# Reading a Helical Groove: Binder Design Against a DUF1844 Domain

## The site and the starting binder

Let us begin with two histidines. They sit side by side on one helix of our target, at the edge of a groove, and a binder has to decide what to offer them. They are aromatic, polar and able to hydrogen-bond, while much of the groove beside them is greasy.

The target is a DUF1844 domain-containing protein from Actinomycetota, and what we have may be one domain of it.

Target sequence: MSGTSSDEARDIAEVPAVEVINTVAVHLLSAAAVKCGLADDPESQLDLDEARKLINALAGLVTASAPELGDHHARALRDGLRTVQLAFREASHFPDEPGKGPGEKWTGPVN

The binder is a small three-helix protein of 65 residues.

Starting binder sequence: ESLRERLERLEEEAEREKRSEEGGGRKRRKLAIAAILISMMEENPPSFDSPETESFIRIIISILA

Here is the predicted structure of the unmutated complex.
Amino acid sequence: MSGTSSDEARDIAEVPAVEVINTVAVHLLSAAAVKCGLADDPESQLDLDEARKLINALAGLVTASAPELGDHHARALRDGLRTVQLAFREASHFPDEPGKGPGEKWTGPVN
Amino acid sequence: ESLRERLERLEEEAEREKRSEEGGGRKRRKLAIAAILISMMEENPPSFDSPETESFIRIIISILA
């Protein structure tokens, strides 16, 4: 006797790629925000070496994925990316030169 | 209070503060990120009870604190 009644558990094999990409992008963005000191305990959470890794990953992902995400999602992610790039610069004791900050090889200099 | 209601209240507070003082880039960055994350969660909620969703909600709350 089959017991497949509520078989609709979301297997990642059945999740649309754009949904997976959006989820990953959201995690990268929120983690980067925390590491840039934007959460509730910045003194313990601020870590610009980690933030740089996360922002670089996010910038690459958004740049590669923008055509697939649709205009609204891509715009939201680009706005978020710009926001954490600015937060990173504002938290830096010795800010990178324009074009040399995290993600800027994909986005260009951030203003 | 929902995350969106909390965000809207904090945005109103930030707008009043912007008129009375310069600076506050960190608060502006916090609210911008929270707004984006809340919007994305509302548009594409993966699962209300999933461990990833709970972690995401905790991060938003931390940013808005």
């Amino acid at each position: 006797m089959s017991g497949t009644s509520s078989d609709e558990a979301r297997d990642i094999a059945e999740v649309p790629a754009v949904e997976v990409i959006n989820t990953v992008a959201v995690h990268l963005l929120s983690a980067a925000a925390v590491k840039c000191g934007l959460a509730d305990d910045p003194e313990s959470q601020l870590d610009l070496d980690e933030a740089r890794k996360l922002i670089n990953a996010l910038a690459g992902l958004v740049t590669a994925s923008a055509p697939e995400l649709g205009d609204h999602h891509a715009r939201a992610l680009r706005d978020g990316l710009r926001t954490v790039q600015l937060a990173f610069r504002e938290a830096s004791h010795f800010p990178d030169e324009p074009g040399k900050g995290p993600g800027e090889k994909w986005t260009g200099p951030v203003n | 209070e929902s995350l969106r209601e909390r965000l809207e209240r904090l945005e109103e507070e930030a707008e009043r503060e912007k008129r009375s003082e310069e600076g506050g880039g960190r608060k502006r960055r916090k609210l911008a990120i929270a707004a984006i994350l809340i919007s994305m969660m509302e548009e594409n909620p993966p699962s209300f009870d999933s461990p990833e969703t709970e972690s995401f909600i905790r991060i938003i709350i931390s940013i808005l604190a």

The histidines are the target's His72 and His73. Their helix runs on through Ala76, Gly80 and Leu86 to Glu90. A second target helix, from Val18 to Val34, forms the other wall, and a loop from Gly37 to Asp40 closes one end. The binder lays its helix 2 along the groove, with helix 3 alongside.

The structures and binding outcomes in this talk are all computed predictions, not laboratory measurements.

Each step makes one or two swaps in the best design so far, which I call the reference. When you hear the swaps, pause and guess.

## Helix 2 and the histidine pair

The first step is p.Arg29Phe/p.Glu43Tyr. It ranks worse, so the reference stays as it is. Both positions are on binder helix 2. In the reference, Arg29 packs against the target's Leu38, Thr83, Leu86 and Ala87 and forms a salt bridge with Glu90, while Glu43 hydrogen-bonds to His73. With both aromatics in place, the model finds no docked arrangement it trusts. The new contacts can't be read, and neither swap can be singled out.

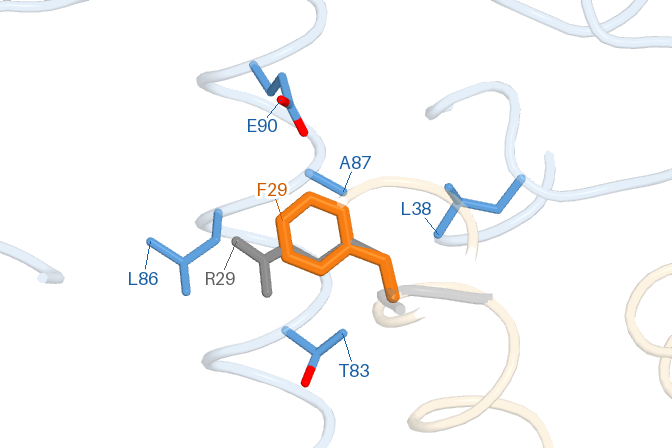
Close-up of p.Arg29Phe near the target's Leu38, Thr83, Leu86, Ala87 and Glu90, with the old side chain in gray, the new one in orange and the target's residues in blue. Here and below, any dashes link polar atoms that lie close in one sampled model; the discussion ignores those that don't recur across predictions.

Next comes p.Asn44Met/p.Pro46Asp, in the loop after helix 2. This one ranks better and becomes the new reference. Asn44 only grazes the target's Glu19 and Asn22; Met44 packs firmly on both and adds Val18. Position 46 has no steady target contact before or after. The longer, greasier methionine probably helps by covering more surface, though the two swaps are never separated.

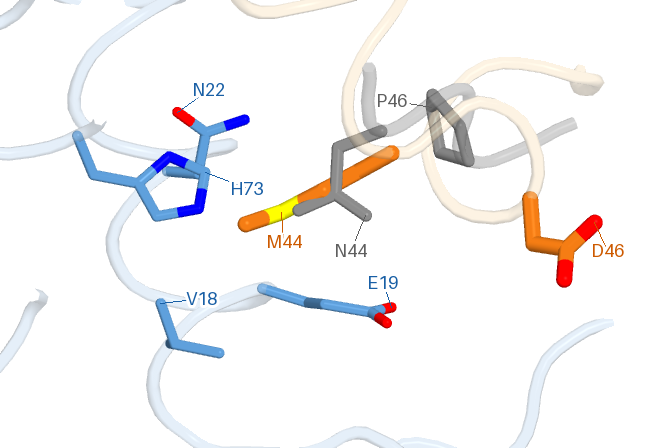
Close-up of p.Asn44Met/p.Pro46Asp with the target's Val18, Glu19, Asn22 and His73.

The following step is a single swap, p.Glu43Arg. Predicted binding is about level, and the reference keeps its glutamate. In this reference Glu43 hydrogen-bonds to His72 and packs on both histidines. Arg43 does exactly the same. Since opposite charges keep the same contacts and rank alike, charge seems not to be decisive here.

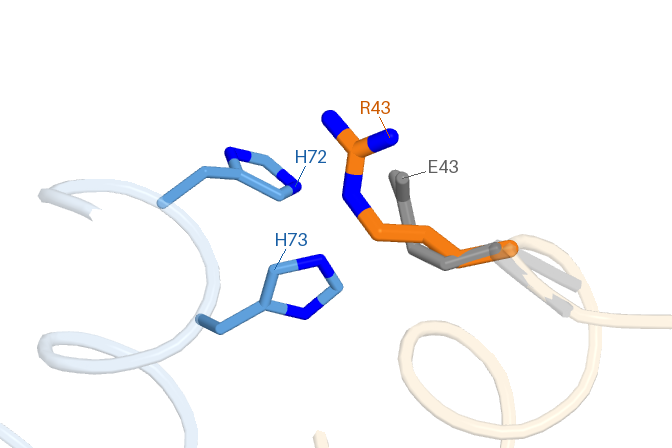
Close-up of p.Glu43Arg beside the target's His72 and His73.

Now p.Glu43Asp/p.Met44Phe: a predicted gain, and both swaps are carried forward. Asp43 retains the hydrogen bond to His72 and the packing on both histidines. Phe44 keeps Val18, Glu19 and Asn22 and also reaches His73. Nearby, the binder's Ser47 gains a hydrogen bond to Thr23. An aromatic ring is a natural neighbor for a histidine, which may favor Phe44, but the shorter acid arrives with it and the credit stays shared.

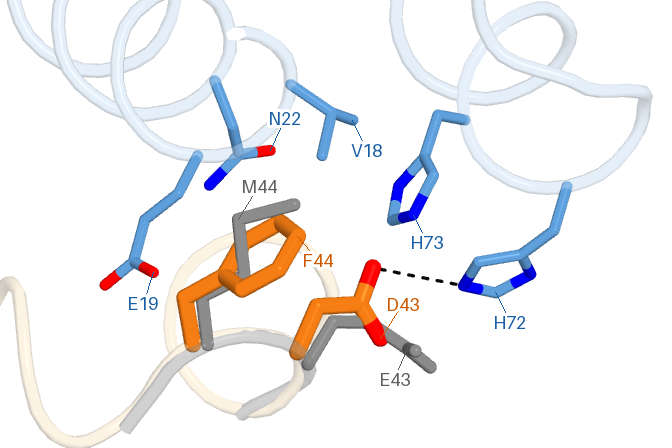
Close-up of p.Met44Phe/p.Glu43Asp with the target's Val18, Glu19, Asn22, His72 and His73.

## The groove floor and the loop

We go back to helix 2 with p.Arg29Leu/p.Met40Asn. Predicted binding is far weaker, and the reference stands. Leu29 holds on to Thr83, Leu86 and Ala87 but gives up Leu38, Glu90 and the salt bridge. Met40, in the middle of the groove, packs on Asn22, Ala25, Val26 and Leu29, and its backbone hydrogen-bonds to Asn22. Asn40 still hydrogen-bonds to Asn22 but packs only on Val26. A polar side chain is likely a poor match for that greasy patch; how much Leu29 adds to the loss is unknown.

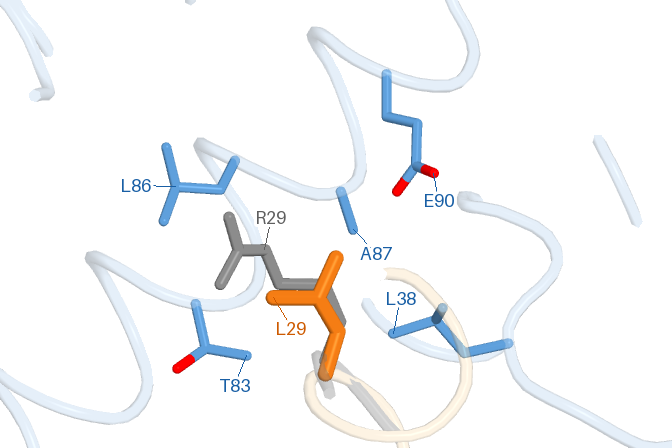
Close-up of p.Arg29Leu with the target's Leu38, Thr83, Leu86, Ala87 and Glu90.

The next step, p.Asp43Gln/p.Ile59Gln, ranks far worse, and neither swap is kept. Gln43 reproduces the aspartate's contacts with His72 and His73. On helix 3, however, Ile59 packs on the target's Ser30 and Val34, and Gln59 finds nothing steady there. Phe56 also lets go of Val26. Suspicion falls on position 59, where a polar group replaces a greasy one, but that remains an inference from a paired step.

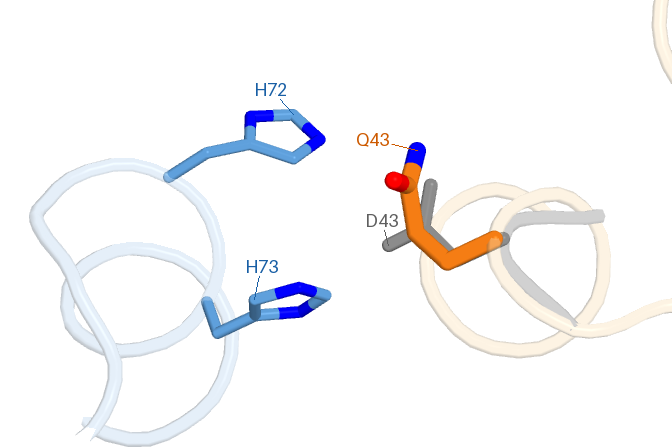
Close-up of p.Asp43Gln with the target's His72 and His73.

Then p.Asp43Asn/p.Ser47Lys, another large predicted loss, leaving the reference unchanged. Asn43 shifts its hydrogen bond to His73 and loses His72. In the loop, Ser47 hydrogen-bonds to Glu19 and Thr23, while Lys47 holds neither. The small serine may simply fit where the long lysine does not. Both swaps disturb contacts, so the blame can't be divided.

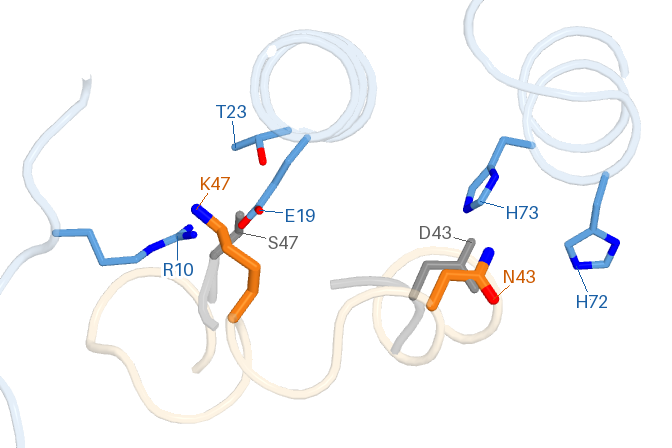
Close-up of p.Asp43Asn/p.Ser47Lys with the target's Arg10, Glu19, Thr23, His72 and His73.

The loop again: p.Phe44Leu/p.Ser47Gly ranks worse, and the reference holds. Phe44 loses its packing on Val18, Asn22 and His73 when it becomes leucine, which only brushes Glu19 and Thr23. Glycine has no side chain with which to replace serine's hydrogen bonds to Glu19 and Thr23. Both losses plausibly count, in proportions we can't tell.

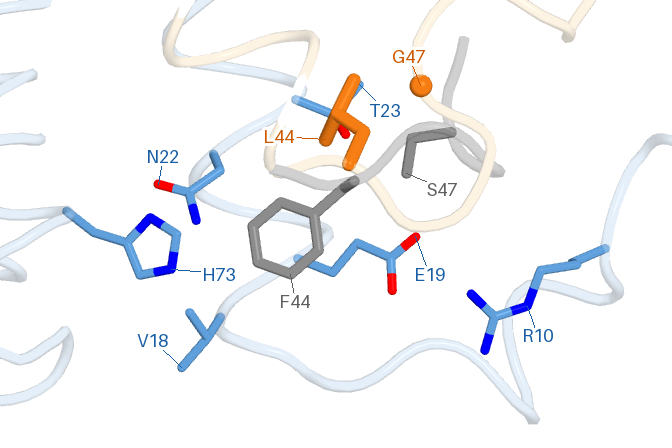
Close-up of p.Phe44Leu/p.Ser47Gly with the target's Arg10, Val18, Glu19, Asn22, Thr23 and His73.

Next, p.Arg29Val/p.Phe44Arg. Predicted binding is far weaker, and both swaps are dropped. The reference has Arg29 bridged to Glu90 and Phe44 packed from Val18 to His73. For the pair of replacements, the model again settles on no trustworthy pose, so there are no new contacts from which to argue a cause.

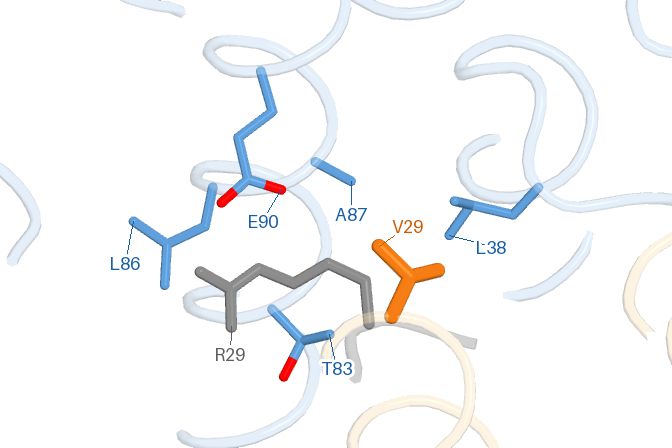
Close-up of p.Arg29Val, laid onto the earlier design's pose, with the target's Leu38, Thr83, Leu86, Ala87 and Glu90.

## The Leu38 end and helix 3

A single swap now, p.Lys30Glu on helix 2. It ranks far worse, and lysine stays. Both side chains pack on the target's Leu38; the only other change is that the binder's Ile63 loses Ala39. Contacts alone don't account for so large a drop. The reversed charge may be unwelcome, since the target's Asp40 lies in the same loop as Leu38.

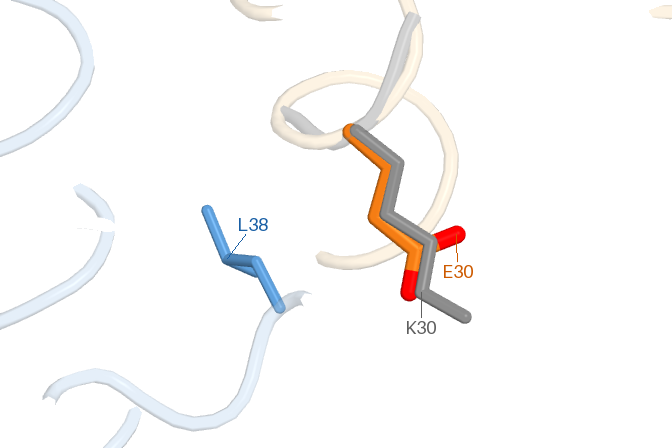
Close-up of p.Lys30Glu beside the target's Leu38.

The next step is p.Ser47Lys/p.Ile59Arg. Here too the predicted loss is large, and the reference is untouched. Lys47 packs on His73 this time, but the serine's bonds to Glu19 and Thr23 are gone. Arg59 has no steady contact in place of isoleucine's packing on Ser30 and Val34. Putting a charged side chain where a greasy one packed is a likely cost, with Lys47 perhaps adding to it.

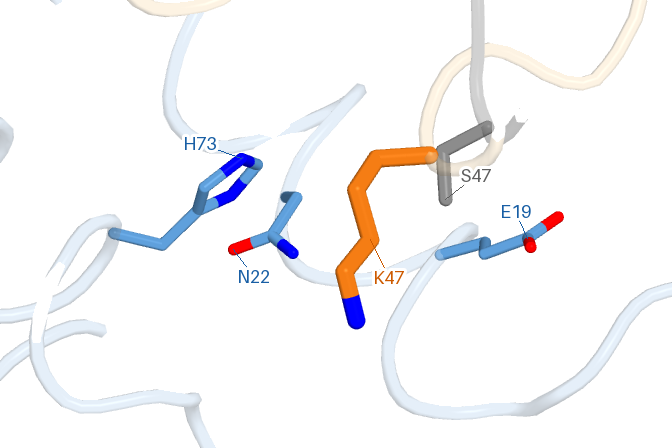
Close-up of p.Ser47Lys, with the old binder laid onto the new pose, and the target's Glu19, Asn22 and His73.

At the start of helix 3 comes p.Ser50Pro. It ranks better, and the reference now carries proline. Neither Ser50 nor Pro50 has a steady contact with the target. The changes are next door: Phe48 now packs on the target's His27, and Glu52 hydrogen-bonds to it. Proline is more rigid than serine, so it may steady this stretch, but that is a guess from indirect evidence.

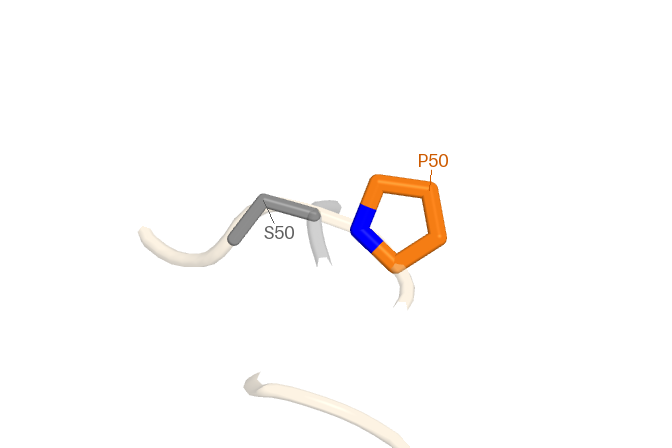
Close-up of p.Ser50Pro, where no target residue is close enough to be drawn.

Two phenylalanines change in p.Phe44Met/p.Phe56Leu. Predicted binding is far weaker, and both rings stay in the reference. Met44 packs only on Thr23, giving up Val18, Glu19, Asn22 and His73. On helix 3, Leu56 keeps Val26 and His27 but loses Ser30. Ser47 also loses its bond to Thr23. Losing aromatic surface is the common thread, though which ring matters more is unresolved.

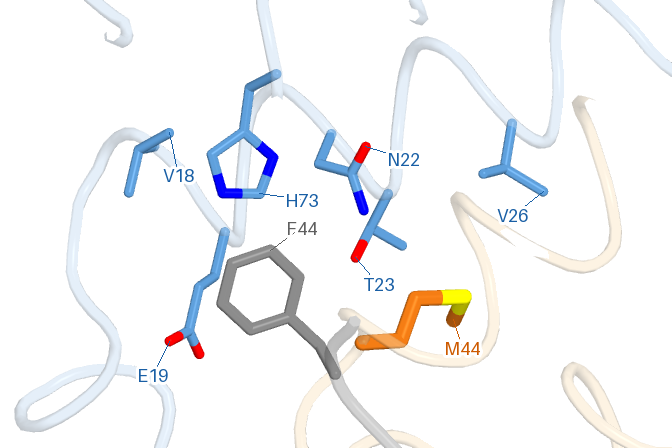
Close-up of p.Phe44Met with the target's Val18, Glu19, Asn22, Thr23, Val26 and His73.

Next we have p.Lys30Arg/p.Ile63Pro, which ranks worse and is not carried forward. Arg30 keeps the packing on Leu38 and even adds a hydrogen bond to its backbone. Pro63, near the end of helix 3, loses Ala39, and neighboring Ser62 loses its hydrogen bond to the backbone of Asp40. Proline generally sits badly within a helix, so it is the likelier culprit, but arginine is not cleared.

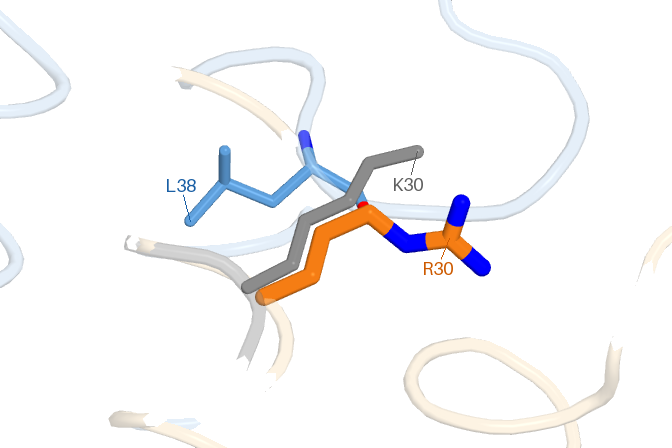
Close-up of p.Lys30Arg beside the target's Leu38.

Then p.Ser62Ala, on its own. There is no real change in rank, and serine stays in the reference. Ser62 hydrogen-bonds to the backbone of the target's Asp40 and packs on that residue; Ala62 keeps only the packing. The hydrogen bond therefore seems to contribute little.

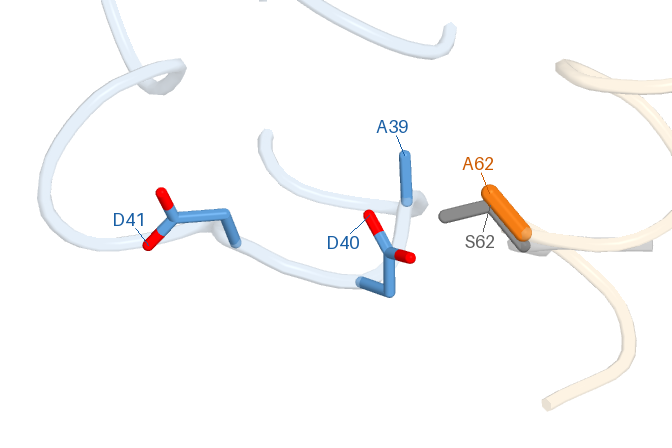
Close-up of p.Ser62Ala with the target's Ala39, Asp40 and Asp41.

## Helix 1 and the length of helix 2

Away from the groove, on helix 1, the step is p.Ala14Val. It ranks better and joins the reference. Neither side chain has a steady target contact. Elsewhere, Ile59 gains Val34, while Arg29 loses Ala87, Met41 loses Val26 and Ile63 loses Ala39. That mixed picture does not explain the gain.

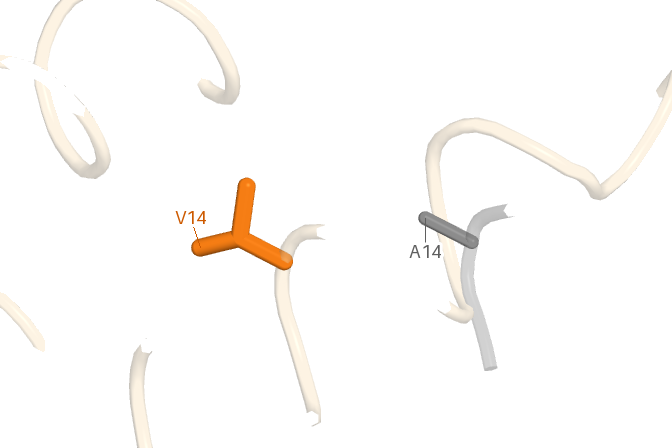
Close-up of p.Ala14Val, with the old binder laid onto the new pose and no target residue close enough to be drawn.

Back in the groove, p.Met40Lys/p.Phe48Leu brings a large predicted loss, and the reference stays put. Lys40 hydrogen-bonds to Asn22 and His73 and packs on Asn22, Val26 and Leu77, but loses Ala25. In the loop, Phe48 packs on Thr23, Val26 and His27, whereas Leu48 merely skims Thr23 and His27. A charge in a greasy patch and a smaller side chain in the loop could each hurt.

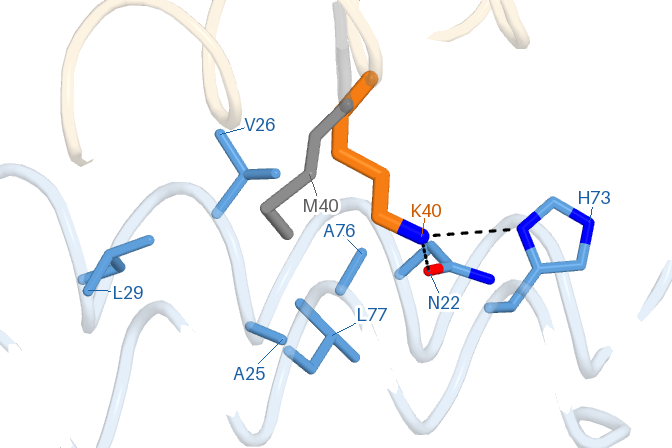
Close-up of p.Met40Lys with the target's Asn22, Ala25, Val26, Leu29, His73, Ala76 and Leu77.

The opposite charge appears in p.Met40Glu/p.Glu52Asp. This also ranks far worse, and methionine remains. Glu40 makes hydrogen bonds to Asn22 and His73 yet packs only on Val26. Asp52, one carbon shorter, no longer reaches His27. New polar contacts apparently don't repay the lost greasy packing, though Asp52 may share the blame.

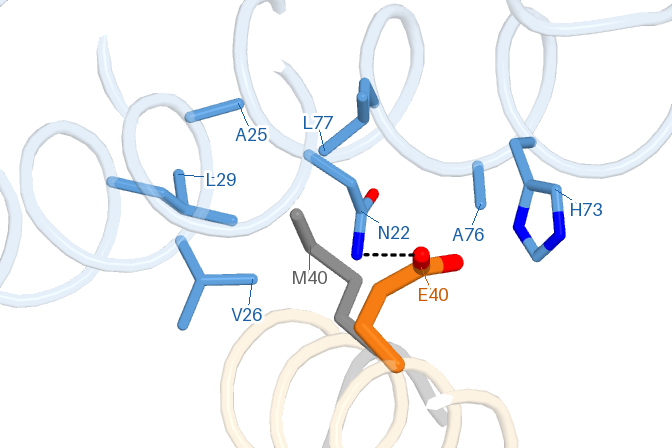
Close-up of p.Met40Glu with the target's Asn22, Ala25, Val26, Leu29, His73, Ala76 and Leu77.

Now p.Arg29Ile/p.Ile63Leu. Predicted binding is stronger, and both swaps enter the reference. Ile29 packs on Leu86 and Ala87 but gives up Thr83, Glu90 and the salt bridge. On helix 3, Ile63 had only skimmed Ala33, Leu38 and Ala39; Leu63 packs properly on Leu38. Better greasy contact may outweigh the missing salt bridge, but we can't say which swap provides the gain.

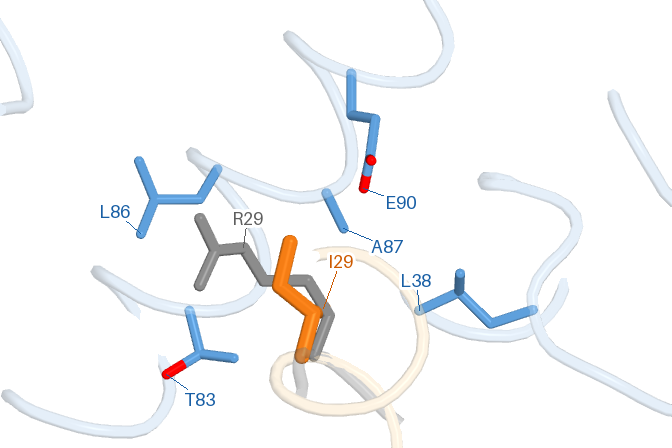
Close-up of p.Arg29Ile with the target's Leu38, Thr83, Leu86, Ala87 and Glu90.

That last reference is the overall best, and it ranks far better than the starting design.

Final binder sequence: ESLRERLERLEEEVEREKRSEEGGGRKRIKLAIAAILISMMEDFPDSFDPPETESFIRIIISLLA

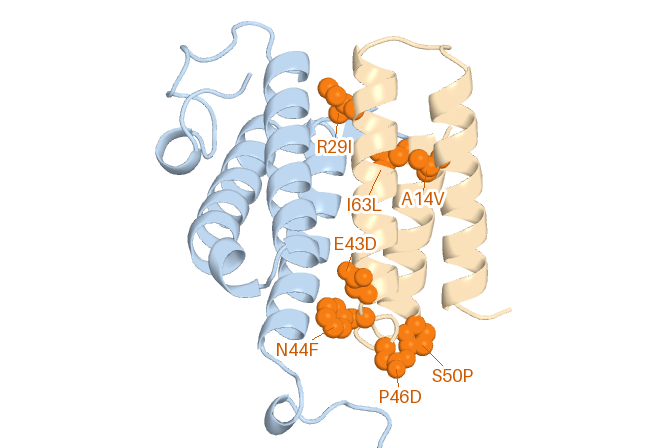
The whole final complex, with the target in pale blue, the binder in pale orange and the side chains that differ from the start as orange spheres.

## What this target wants from a binder

The predictions favor a greasy ridge along helix 2. Ile33, Ile36, Leu37 and Met40 fill the groove, and at position 40 asparagine, lysine and glutamate all accompany large predicted losses, always with a partner swap. On helix 3, Ile59 belongs to the same core; glutamine and arginine there fare badly, again in company.

The loop favors aromatic side chains. Phe44 covers Val18 to His73, and Phe48 and Phe56 pack around Val26 and His27. Every smaller replacement comes in a losing pair. Between them, a small hydrogen-bonding Ser47 looks preferable to lysine or glycine, though neither was tried alone.

Facing the histidines, position 43 is tolerant: glutamate and arginine rank alike, and aspartate sits in the best design without separate proof. At the Leu38 end, keep Lys30 and avoid glutamate, the clearest warning here because it was tested alone. Position 62 accepts serine or alanine, and position 63 seems to favor a greasy leucine or isoleucine over proline.

Position 29 stays open. Arginine's salt bridge with Glu90 looks dispensable once isoleucine arrives with Leu63, yet leucine, valine and phenylalanine all appear in losing pairs. Finally, Pro50 and Val14 rank better without touching the target, so positions outside the interface deserve attention too.